User: The target is a YheU family protein from Pseudomonadota: MAAFLDIPPLALSEEALEGLLEEFASRDGTDYGERERSLAEKVADLRSQLTRGELCLLFDQDSETWDLCPREEAHRLLQTQESPGDS

The starting design is a nanobody: EVQLVESGGGVVQPGGSLRLSCAASGFTIEFINMYWYRQAAGIERELIAAIRVFKPIEYVDSVKGRFTISRDNSENTMYLQMNSLRAEDTGLYYCARKFFLRFRWLNPHPSETSWGQGTLVTVSS

Predicted starting complex, target first:
């Protein structure tokens, strides 16, 4: 049984996606560049990565947790759950 | 800033109806677990109704068939329609959100429960 749902960004309204990305961005205190980024810049960066497919948005049904993770990790998680417990 | 503001409480006779509202700001309620709790004097807060992401709406047995939880995403507001009210429904009613998230390349962030201030419902003759 699948614990993770792969949520296409287009399945959410623009407002819902924006709000969700703001939750992630506001909790990300790390700036990797030479300057601080505004909340809006962090959200735009996350949205861009989602659009390019570099990040995937998952919902973990067991823990009821939104999970923003790199595409390769997301594919691994989704494939693994197709064979629960018997592997 | 996450804020939840309840309204709609009041004094009502047994058998009456009230509609509570929980106006949310600082987040979008559409894909967030949202809850109604109540607290009668001298007892712990009791979960009475829940809208959880990708799950059926749930109610505690004592309110099934009498209360209806709903939300209006365009108004960013959750509601509790309370019908056939009884004296034992008297209490302070709270809405709450629970939001859990995980950022794979960063340390996990703890979950956060946010509460409103509550709205008082008194059922008396």
């Amino acid at each position: 049984m699948a614990a993770f749902l792969d949520i296409p960004p287009l399945a959410l309204s623009e407002e819902a996606l924006e709000g969700l990305l703001e939750e992630f961005a506001s909790r990300d205190g790390t700036d990797y560049g030479e300057r601080e980024r505004s909340l809006a810049e962090k959200v735009a960066d996350l949205r861009s990565q989602l659009t390019r497919g570099e990040l995937c948005l998952l919902f973990d049904q067991d823990s009821e947790t939104w999970d923003l993770c790199p595409r390769e990790e997301a594919h691994r998680l989704l494939q693994t759950q197709e064979s629960p417990g018997d592997s | 800033e996450v804020q939840l503001v309840e309204s709609g409480g009041g004094v009502v006779q047994p058998g009456g109806s009230l509609r509570l509202s929980c106006a949310a700001s600082g987040f979008t309620i559409e894909f967030i677990n949202m809850y109604w709790y109540r607290q009668a004097a001298g007892i712990e807060r009791e979960l009475i109704a829940a809208i959880r992401v990708f799950k059926p709406i749930e109610y505690v047995d004592s309110v099934k068939g009498r209360f209806t939880i709903s939300r209006d995403n365009s108004e960013n507001t959750m509601y509790l329609q309370m019908n056939s009210l009884r004296a034992e429904d008297t209490g302070l009613y709270y809405c709450a959100r629970k939001f859990f998230l995980r950022f794979r390349w960063l340390n996990p962030h703890p979950s956060e429960t946010s509460w409103g201030q509550g709205t008082l419902v008194t059922v008396s003759s």

How does it sit on the target?

Model: It has no reliably predicted placement. All structures and binding effects here are computed rather than measured. Numbering runs sequentially along each chain, not by an antibody scheme, and every change is in the binder.

User: Phe99Leu alters a CDR3 residue with no assignable contacts. Is it predicted to be at least as good as the start?

Model: Yes, it surpasses the start and becomes the working design. The binder now settles into place, with Leu99 against target Glu23. Leucine may fit where the bulkier ring does not.

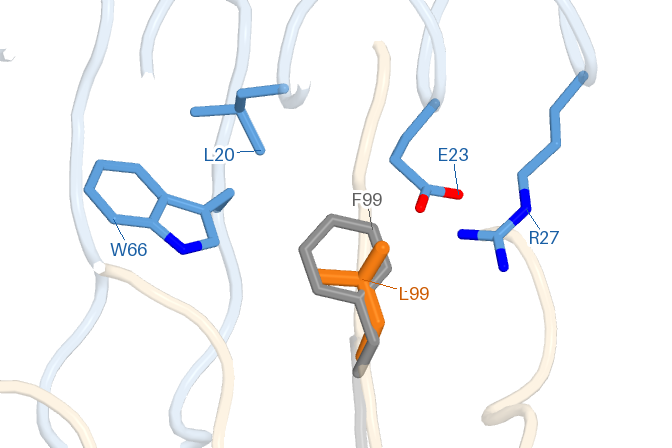
Phe99Leu, with the old side chain gray, the new one orange, and target Leu20, Glu23, Arg27 and Trp66 blue. The close-ups each come from a single predicted structure, whose polar contacts are dashed; the text goes by what most predictions agree on, which may be fewer bonds.

User: Does Arg97His with Arg102Tyr reduce predicted affinity?

Model: In CDR3, Arg97 forms a salt bridge with target Glu23, near target Arg27. Binder Arg102 pairs with the target's Asp60 and Asp67, hydrogen-bonds to its Ser63, touches its Thr65, and bonds backbone to backbone with its Trp66 and Leu68. Replacing both lowers predicted affinity sharply, so the arginines stay. The variant has no dependable placement, perhaps because it loses attraction to those acidic residues, though either change could be responsible.

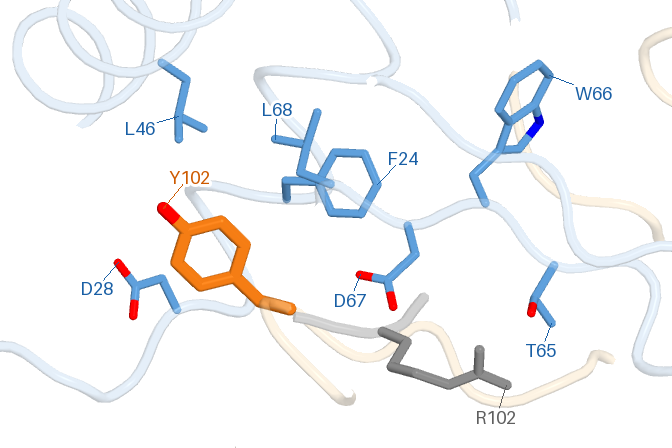
Arg102Tyr beside target Thr65, Trp66, Asp67 and Leu68.

User: Val53 in CDR2 rests on target Phe59. Would Val53Pro count as affinity-maturing?

Model: No, it erodes predicted affinity and is dropped. The binder's position becomes uncertain. Proline restricts the backbone and may distort this loop.

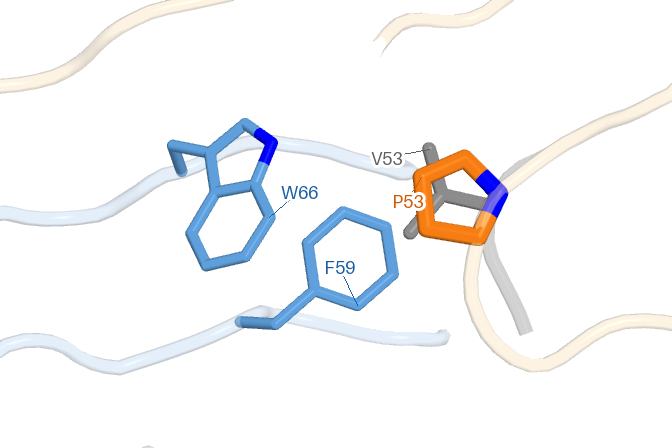
Val53Pro near target Phe59 and Trp66.

User: His109 in CDR3 lies against target Arg27. Will His109Tyr let the binder engage more strongly?

Model: No, it is expected to engage about as strongly, and histidine stays. Tyrosine finds no lasting target contact, suggesting that the original one contributes little.

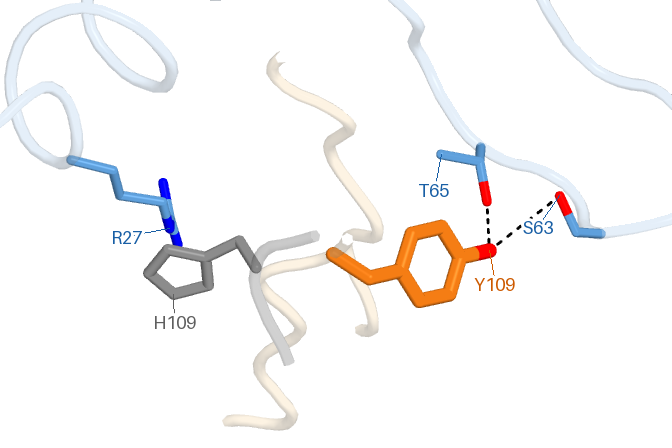
His109Tyr with target Arg27, Ser63 and Thr65.

User: Glu112 in CDR3 touches target Arg27 and forms a salt bridge with it. Is the Glu112Tyr variant a weaker or stronger partner?

Model: Apparently neither, as modelled, so it is not kept. Tyrosine still touches Arg27 but without the charge pairing, while binder Thr28 and Arg102 lose contact with target Ala16 and Ser63, respectively. A ring against arginine may offset those losses.

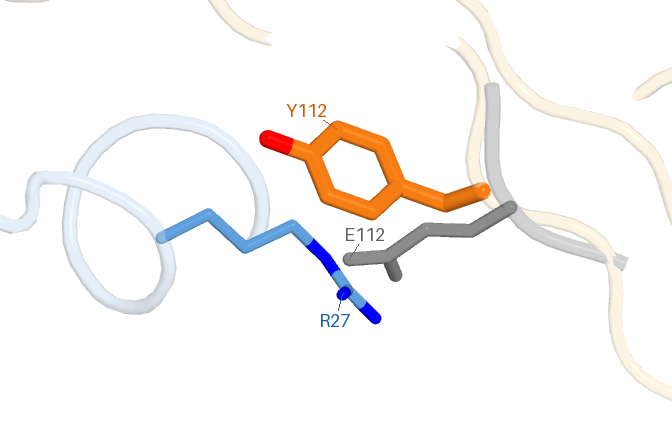
Glu112Tyr beside target Arg27.

User: Phe27 in CDR1 grazes target Glu23. Phe100 in CDR3 touches target Glu64 and Thr65 and bonds backbone to backbone with target Trp66. Does Phe27Tyr with Phe100Leu at least match the working design?

Model: No, the pair is predicted to fall short and is set aside. Tyr27 meets target Gly19, Leu20 and Glu23, hydrogen-bonding to the Leu20 backbone, while binder Leu100 loses only the Glu64 contact. Burying a hydroxyl may cost more than its bond repays, but this variant cannot separate the changes.

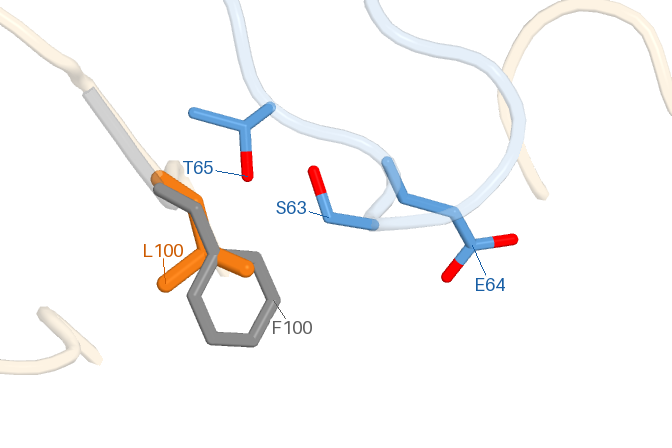
Phe100Leu beside target Ser63, Glu64 and Thr65.

User: Does Arg104Ser in CDR3 reduce predicted affinity?

Model: Arg104 forms a salt bridge with the target's Asp67, lies along its Cys69, Pro70 and Glu73, and bonds to its Leu68 backbone. Predicted affinity seems steady with serine, and arginine stays. Ser104 keeps the Leu68 bond and Cys69 contact and makes a backbone hydrogen bond to Asp67. Binder Trp105 gains target Cys69, while binder Arg102 loses target Ser63. The backbone may matter more here than the side chain.

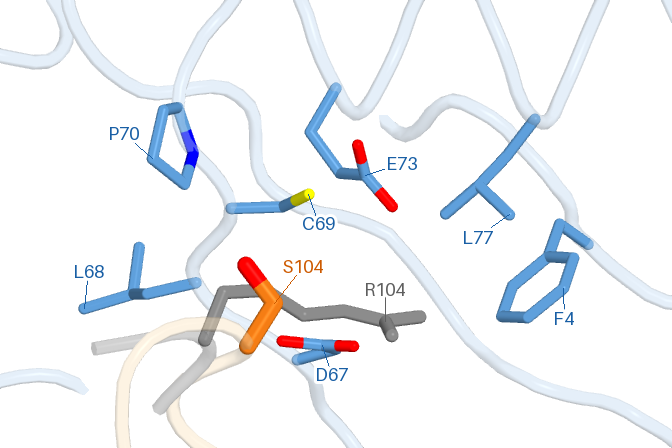
Arg104Ser with target Asp67, Leu68, Cys69, Pro70 and Glu73.

User: Binder Arg97 pairs with target Glu23, close to the like charge of target Arg27. Would Arg97Lys mature affinity?

Model: No, computed affinity erodes, so arginine remains. Lysine has the same salt bridge and positive neighbor, so the contacts do not explain the loss. Arginine's longer reach and broader charged group may suit the site better.

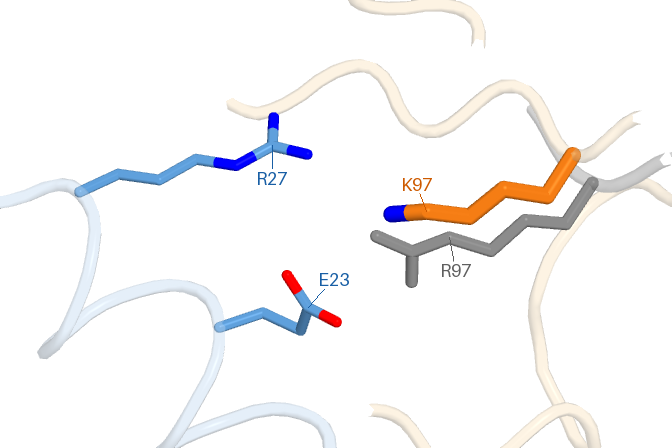
Arg97Lys near target Glu23 and Arg27.

User: Thr28 in CDR1 hydrogen-bonds to the target's Glu15 backbone and touches its Ala16. Will Thr28Asn strengthen engagement?

Model: No, modelled binding is about the same, and threonine stays. Asparagine rests against both residues without the hydrogen bond, which therefore seems dispensable.

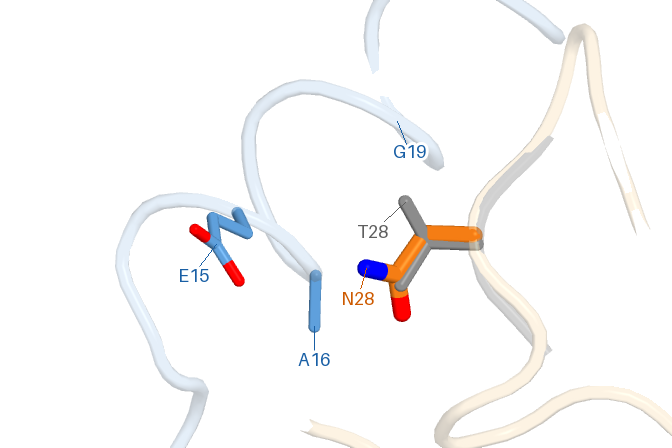
Thr28Asn beside target Glu15, Ala16 and Gly19.

User: Binder Val53 touches target Phe59, and Leu101 in CDR3 nestles against Glu23, Phe24 and Arg27 on a target helix. Does Val53Met with Leu101Phe make a weaker or stronger partner?

Model: Much weaker, by prediction, and neither is kept. No clear binding arrangement emerges. Both replacements are larger and could crowd the interface, though the blame cannot be divided.

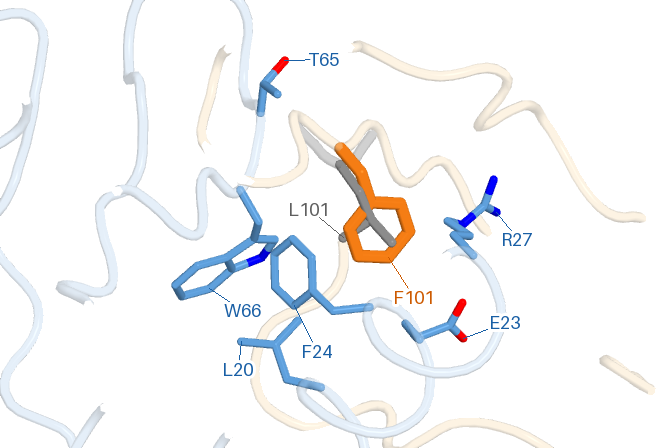
Leu101Phe among target Leu20, Glu23, Phe24, Arg27 and Trp66.

User: His109Ile replaces the histidine against target Arg27. I need something at least as good as the working design. Does it clear that bar?

Model: Yes, it is a predicted match, though not carried forward. Isoleucine keeps the contact, while binder Thr28 slips off target Ala16. As with tyrosine, position 109 appears tolerant.

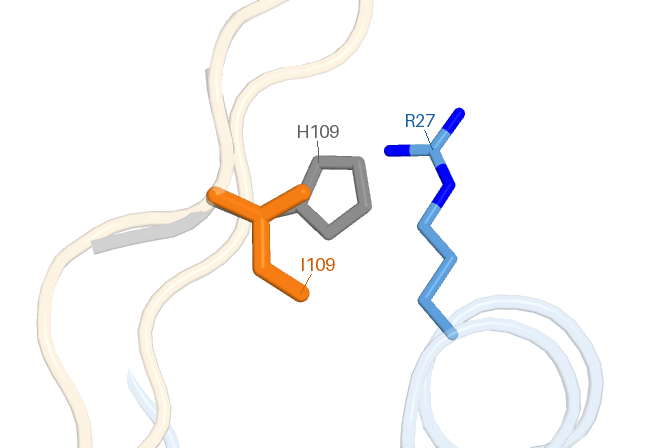
His109Ile beside target Arg27.

User: Binder Phe100 lies on target Glu64 and Thr65. Does Phe100Leu alone reduce affinity?

Model: No, computed affinity seems steady, and the working design stands. Leucine loses Glu64 but retains Thr65 and the backbone bond to target Trp66. This points to Phe27Tyr as the likely cause of the earlier pair's decline.

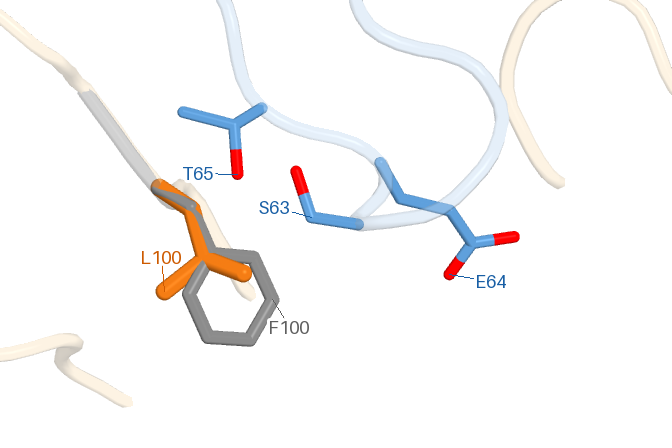
Phe100Leu with target Ser63, Glu64 and Thr65.

User: Phe103 in CDR3 contacts target Phe24, Asp28 and Leu68. Would Phe103Ile be affinity-maturing?

Model: Yes, it raises predicted affinity and joins the working design. Isoleucine keeps only Phe24, and binder Arg102 loses its bond to target Ser63. The contacts do not account for the gain, though a smaller side chain may let the loop sit more comfortably.

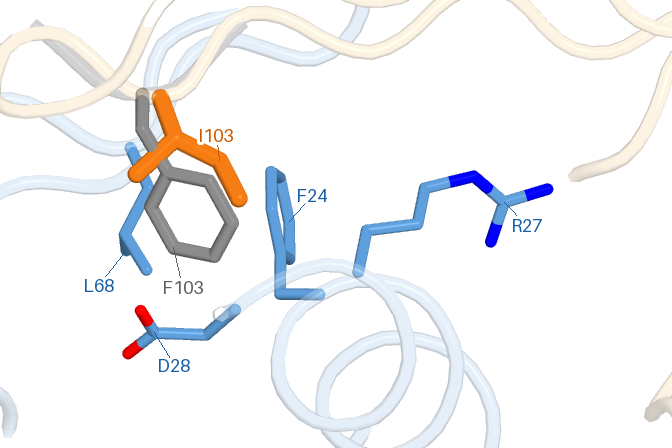
Phe103Ile among target Phe24, Arg27, Asp28 and Leu68.

User: Trp105 in CDR3 leans on target Leu55, Leu68 and Pro70. Will Trp105Phe let the binder engage more strongly?

Model: No, less strongly in the predictions, so tryptophan stays. Phenylalanine holds no consistent contact, and binder Arg102 loses target Asp60 and Thr65. The smaller ring probably cannot span this hydrophobic patch.

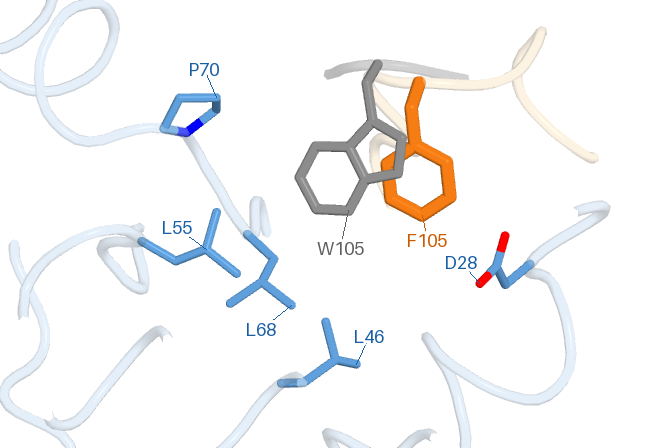
Trp105Phe near target Leu46, Leu55, Leu68 and Pro70.

User: Binder Leu99 touches target Glu23, and binder Phe100 touches target Glu64 and Thr65. Is the variant with Leu99Val and Phe100Lys weaker or stronger?

Model: Apparently neither, as computed, and it is not adopted. Val99 only brushes target Glu23 and Arg27. Lys100 hydrogen-bonds to the target's Ser63 backbone, keeping the Thr65 contact and Trp66 backbone bond. Binder Arg104 and Trp105 gain target Glu73 and Leu46, respectively, while binder Glu30 loses its bond to target Ser13. Gains and losses may cancel.

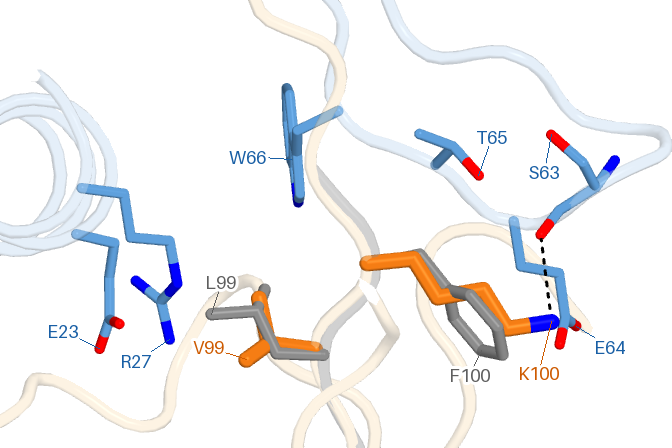
Phe100Lys and Leu99Val with target Glu23, Arg27 and Ser63 through Trp66.

User: Asn33 in CDR1 skims target Glu64, and binder Val53 meets target Phe59. Does Asn33Ser with Val53Pro at least equal the working design?

Model: No, its predicted binding falls short, and both are dropped. Each new residue keeps its predecessor's contact, leaving the loss unexplained by contacts. Proline is the likelier cause, since it is also unfavorable alone.

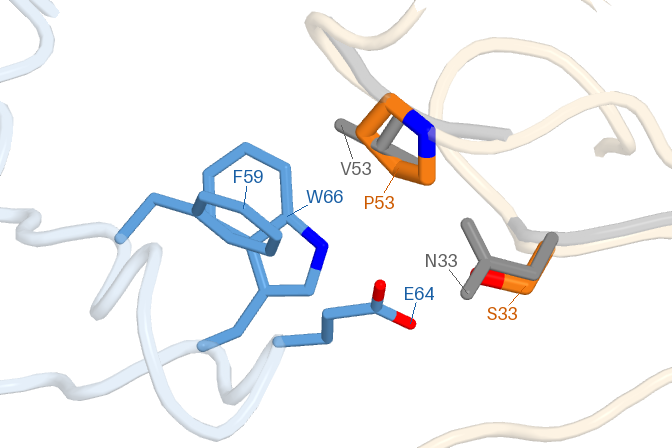
Val53Pro and Asn33Ser near target Phe59, Glu64 and Trp66.

User: Binder Phe100 rests on target Glu64 and Thr65, while Pro108 in CDR3 has no stable target contact. Does Phe100Lys with Pro108Leu reduce affinity?

Model: No, predicted affinity increases greatly, and both enter the working design. Lys100 again touches target Thr65 and bonds to the target's Ser63 and Trp66 backbones, while Leu108 finds no regular partner. Binder Trp105 gains target Phe24 and Leu46 and a hydrogen bond to target Asp28. Binder Arg102 loses target Thr65 and its salt bridges to target Asp60 and Asp67.

Lysine may suit this acidic stretch, and removing proline may let the loop reseat Trp105. Neither change is tested alone, and lysine brings no predicted gain alongside Leu99Val, so the credit belongs to the pair.

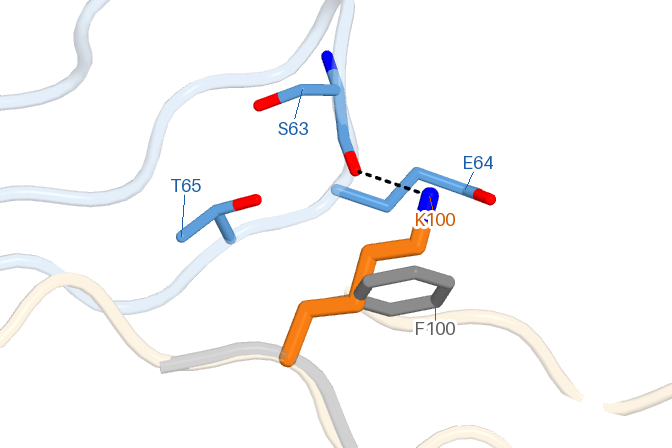
Phe100Lys beside target Ser63, Glu64 and Thr65.

User: Glu30 in CDR1 hydrogen-bonds to target Ser13 and touches target Ala16. Would Glu30Tyr mature affinity?

Model: No, it erodes modelled affinity, so glutamate stays. Tyrosine merely grazes target Leu12 and Ala16. Losing the hydrogen bond may contribute, even though binder Arg102 regains its salt bridge with target Asp67.

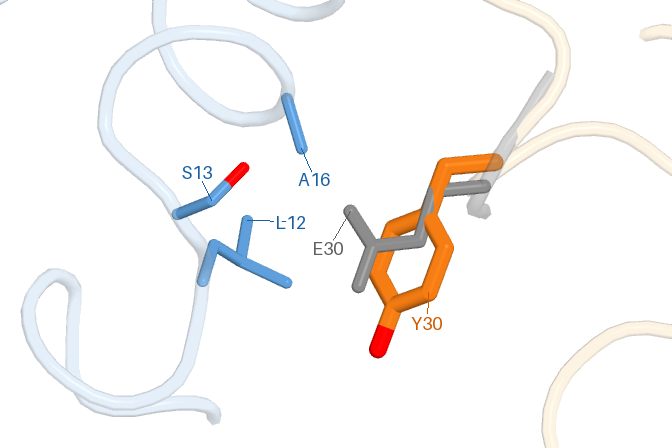
Glu30Tyr near target Leu12, Ser13 and Ala16.

User: Leu106 in CDR3 sits against target Asp28. Will Leu106Asn strengthen engagement?

Model: No, expected binding is about as strong, and leucine stays. Asparagine instead hydrogen-bonds to the target's Arg27 backbone. Binder Arg102 pairs with target Asp67 again, and binder Trp105 presses against target Asp28. The exchange seems roughly even.

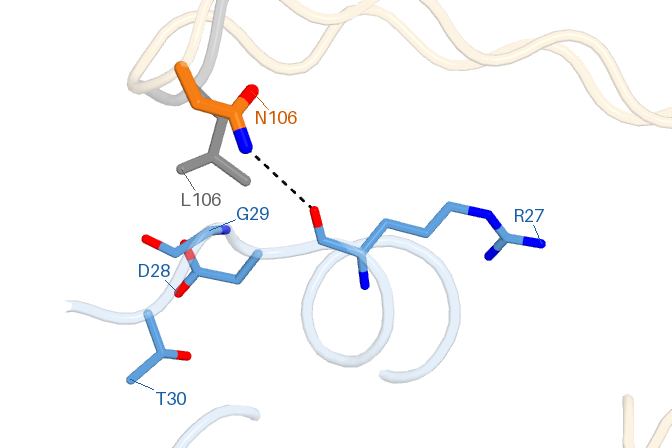
Leu106Asn beside target Arg27, Asp28, Gly29 and Thr30.

User: Which design is best overall?

Model: The one carrying Phe99Leu, Phe100Lys, Phe103Ile and Pro108Leu. It has a confidently modelled interface and is predicted to bind far better than the start.

Its sequence is: EVQLVESGGGVVQPGGSLRLSCAASGFTIEFINMYWYRQAAGIERELIAAIRVFKPIEYVDSVKGRFTISRDNSENTMYLQMNSLRAEDTGLYYCARKLKLRIRWLNLHPSETSWGQGTLVTVSS

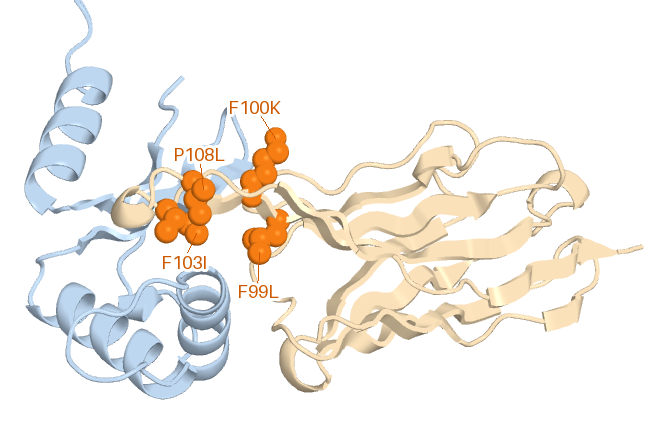
The final complex, with the target pale blue, the binder pale orange, and side chains that differ from the start as orange spheres.

User: What does this target want from a binder?

Model: The predictions favor a CDR3 that pairs with the target's backbone at Trp66 and sets aliphatic side chains against its helix bearing Glu23, Phe24 and Arg27. Binder Leu99, Leu101 and Ile103 fill that role, and Trp105 supplies a large ring for the neighboring hydrophobic patch. They also favor binder Arg97 facing target Glu23, binder Glu30 facing target Ser13, and Lys100 together with Leu108.

In CDR2, Val53 suits target Phe59. Binder Phe31 and Phe54 cover target Trp66, and binder Arg52 pairs with target Glu64, though no variant tests these. Binder positions 28, 104, 106, 109 and 112 tolerate the replacements tried.

In the binder, the predictions discourage phenylalanine at 99, 103 or 105, proline at 53, lysine at 97, and tyrosine at 30 and probably 27. They weigh most heavily against replacing both Arg97 and Arg102 or enlarging both Val53 and Leu101.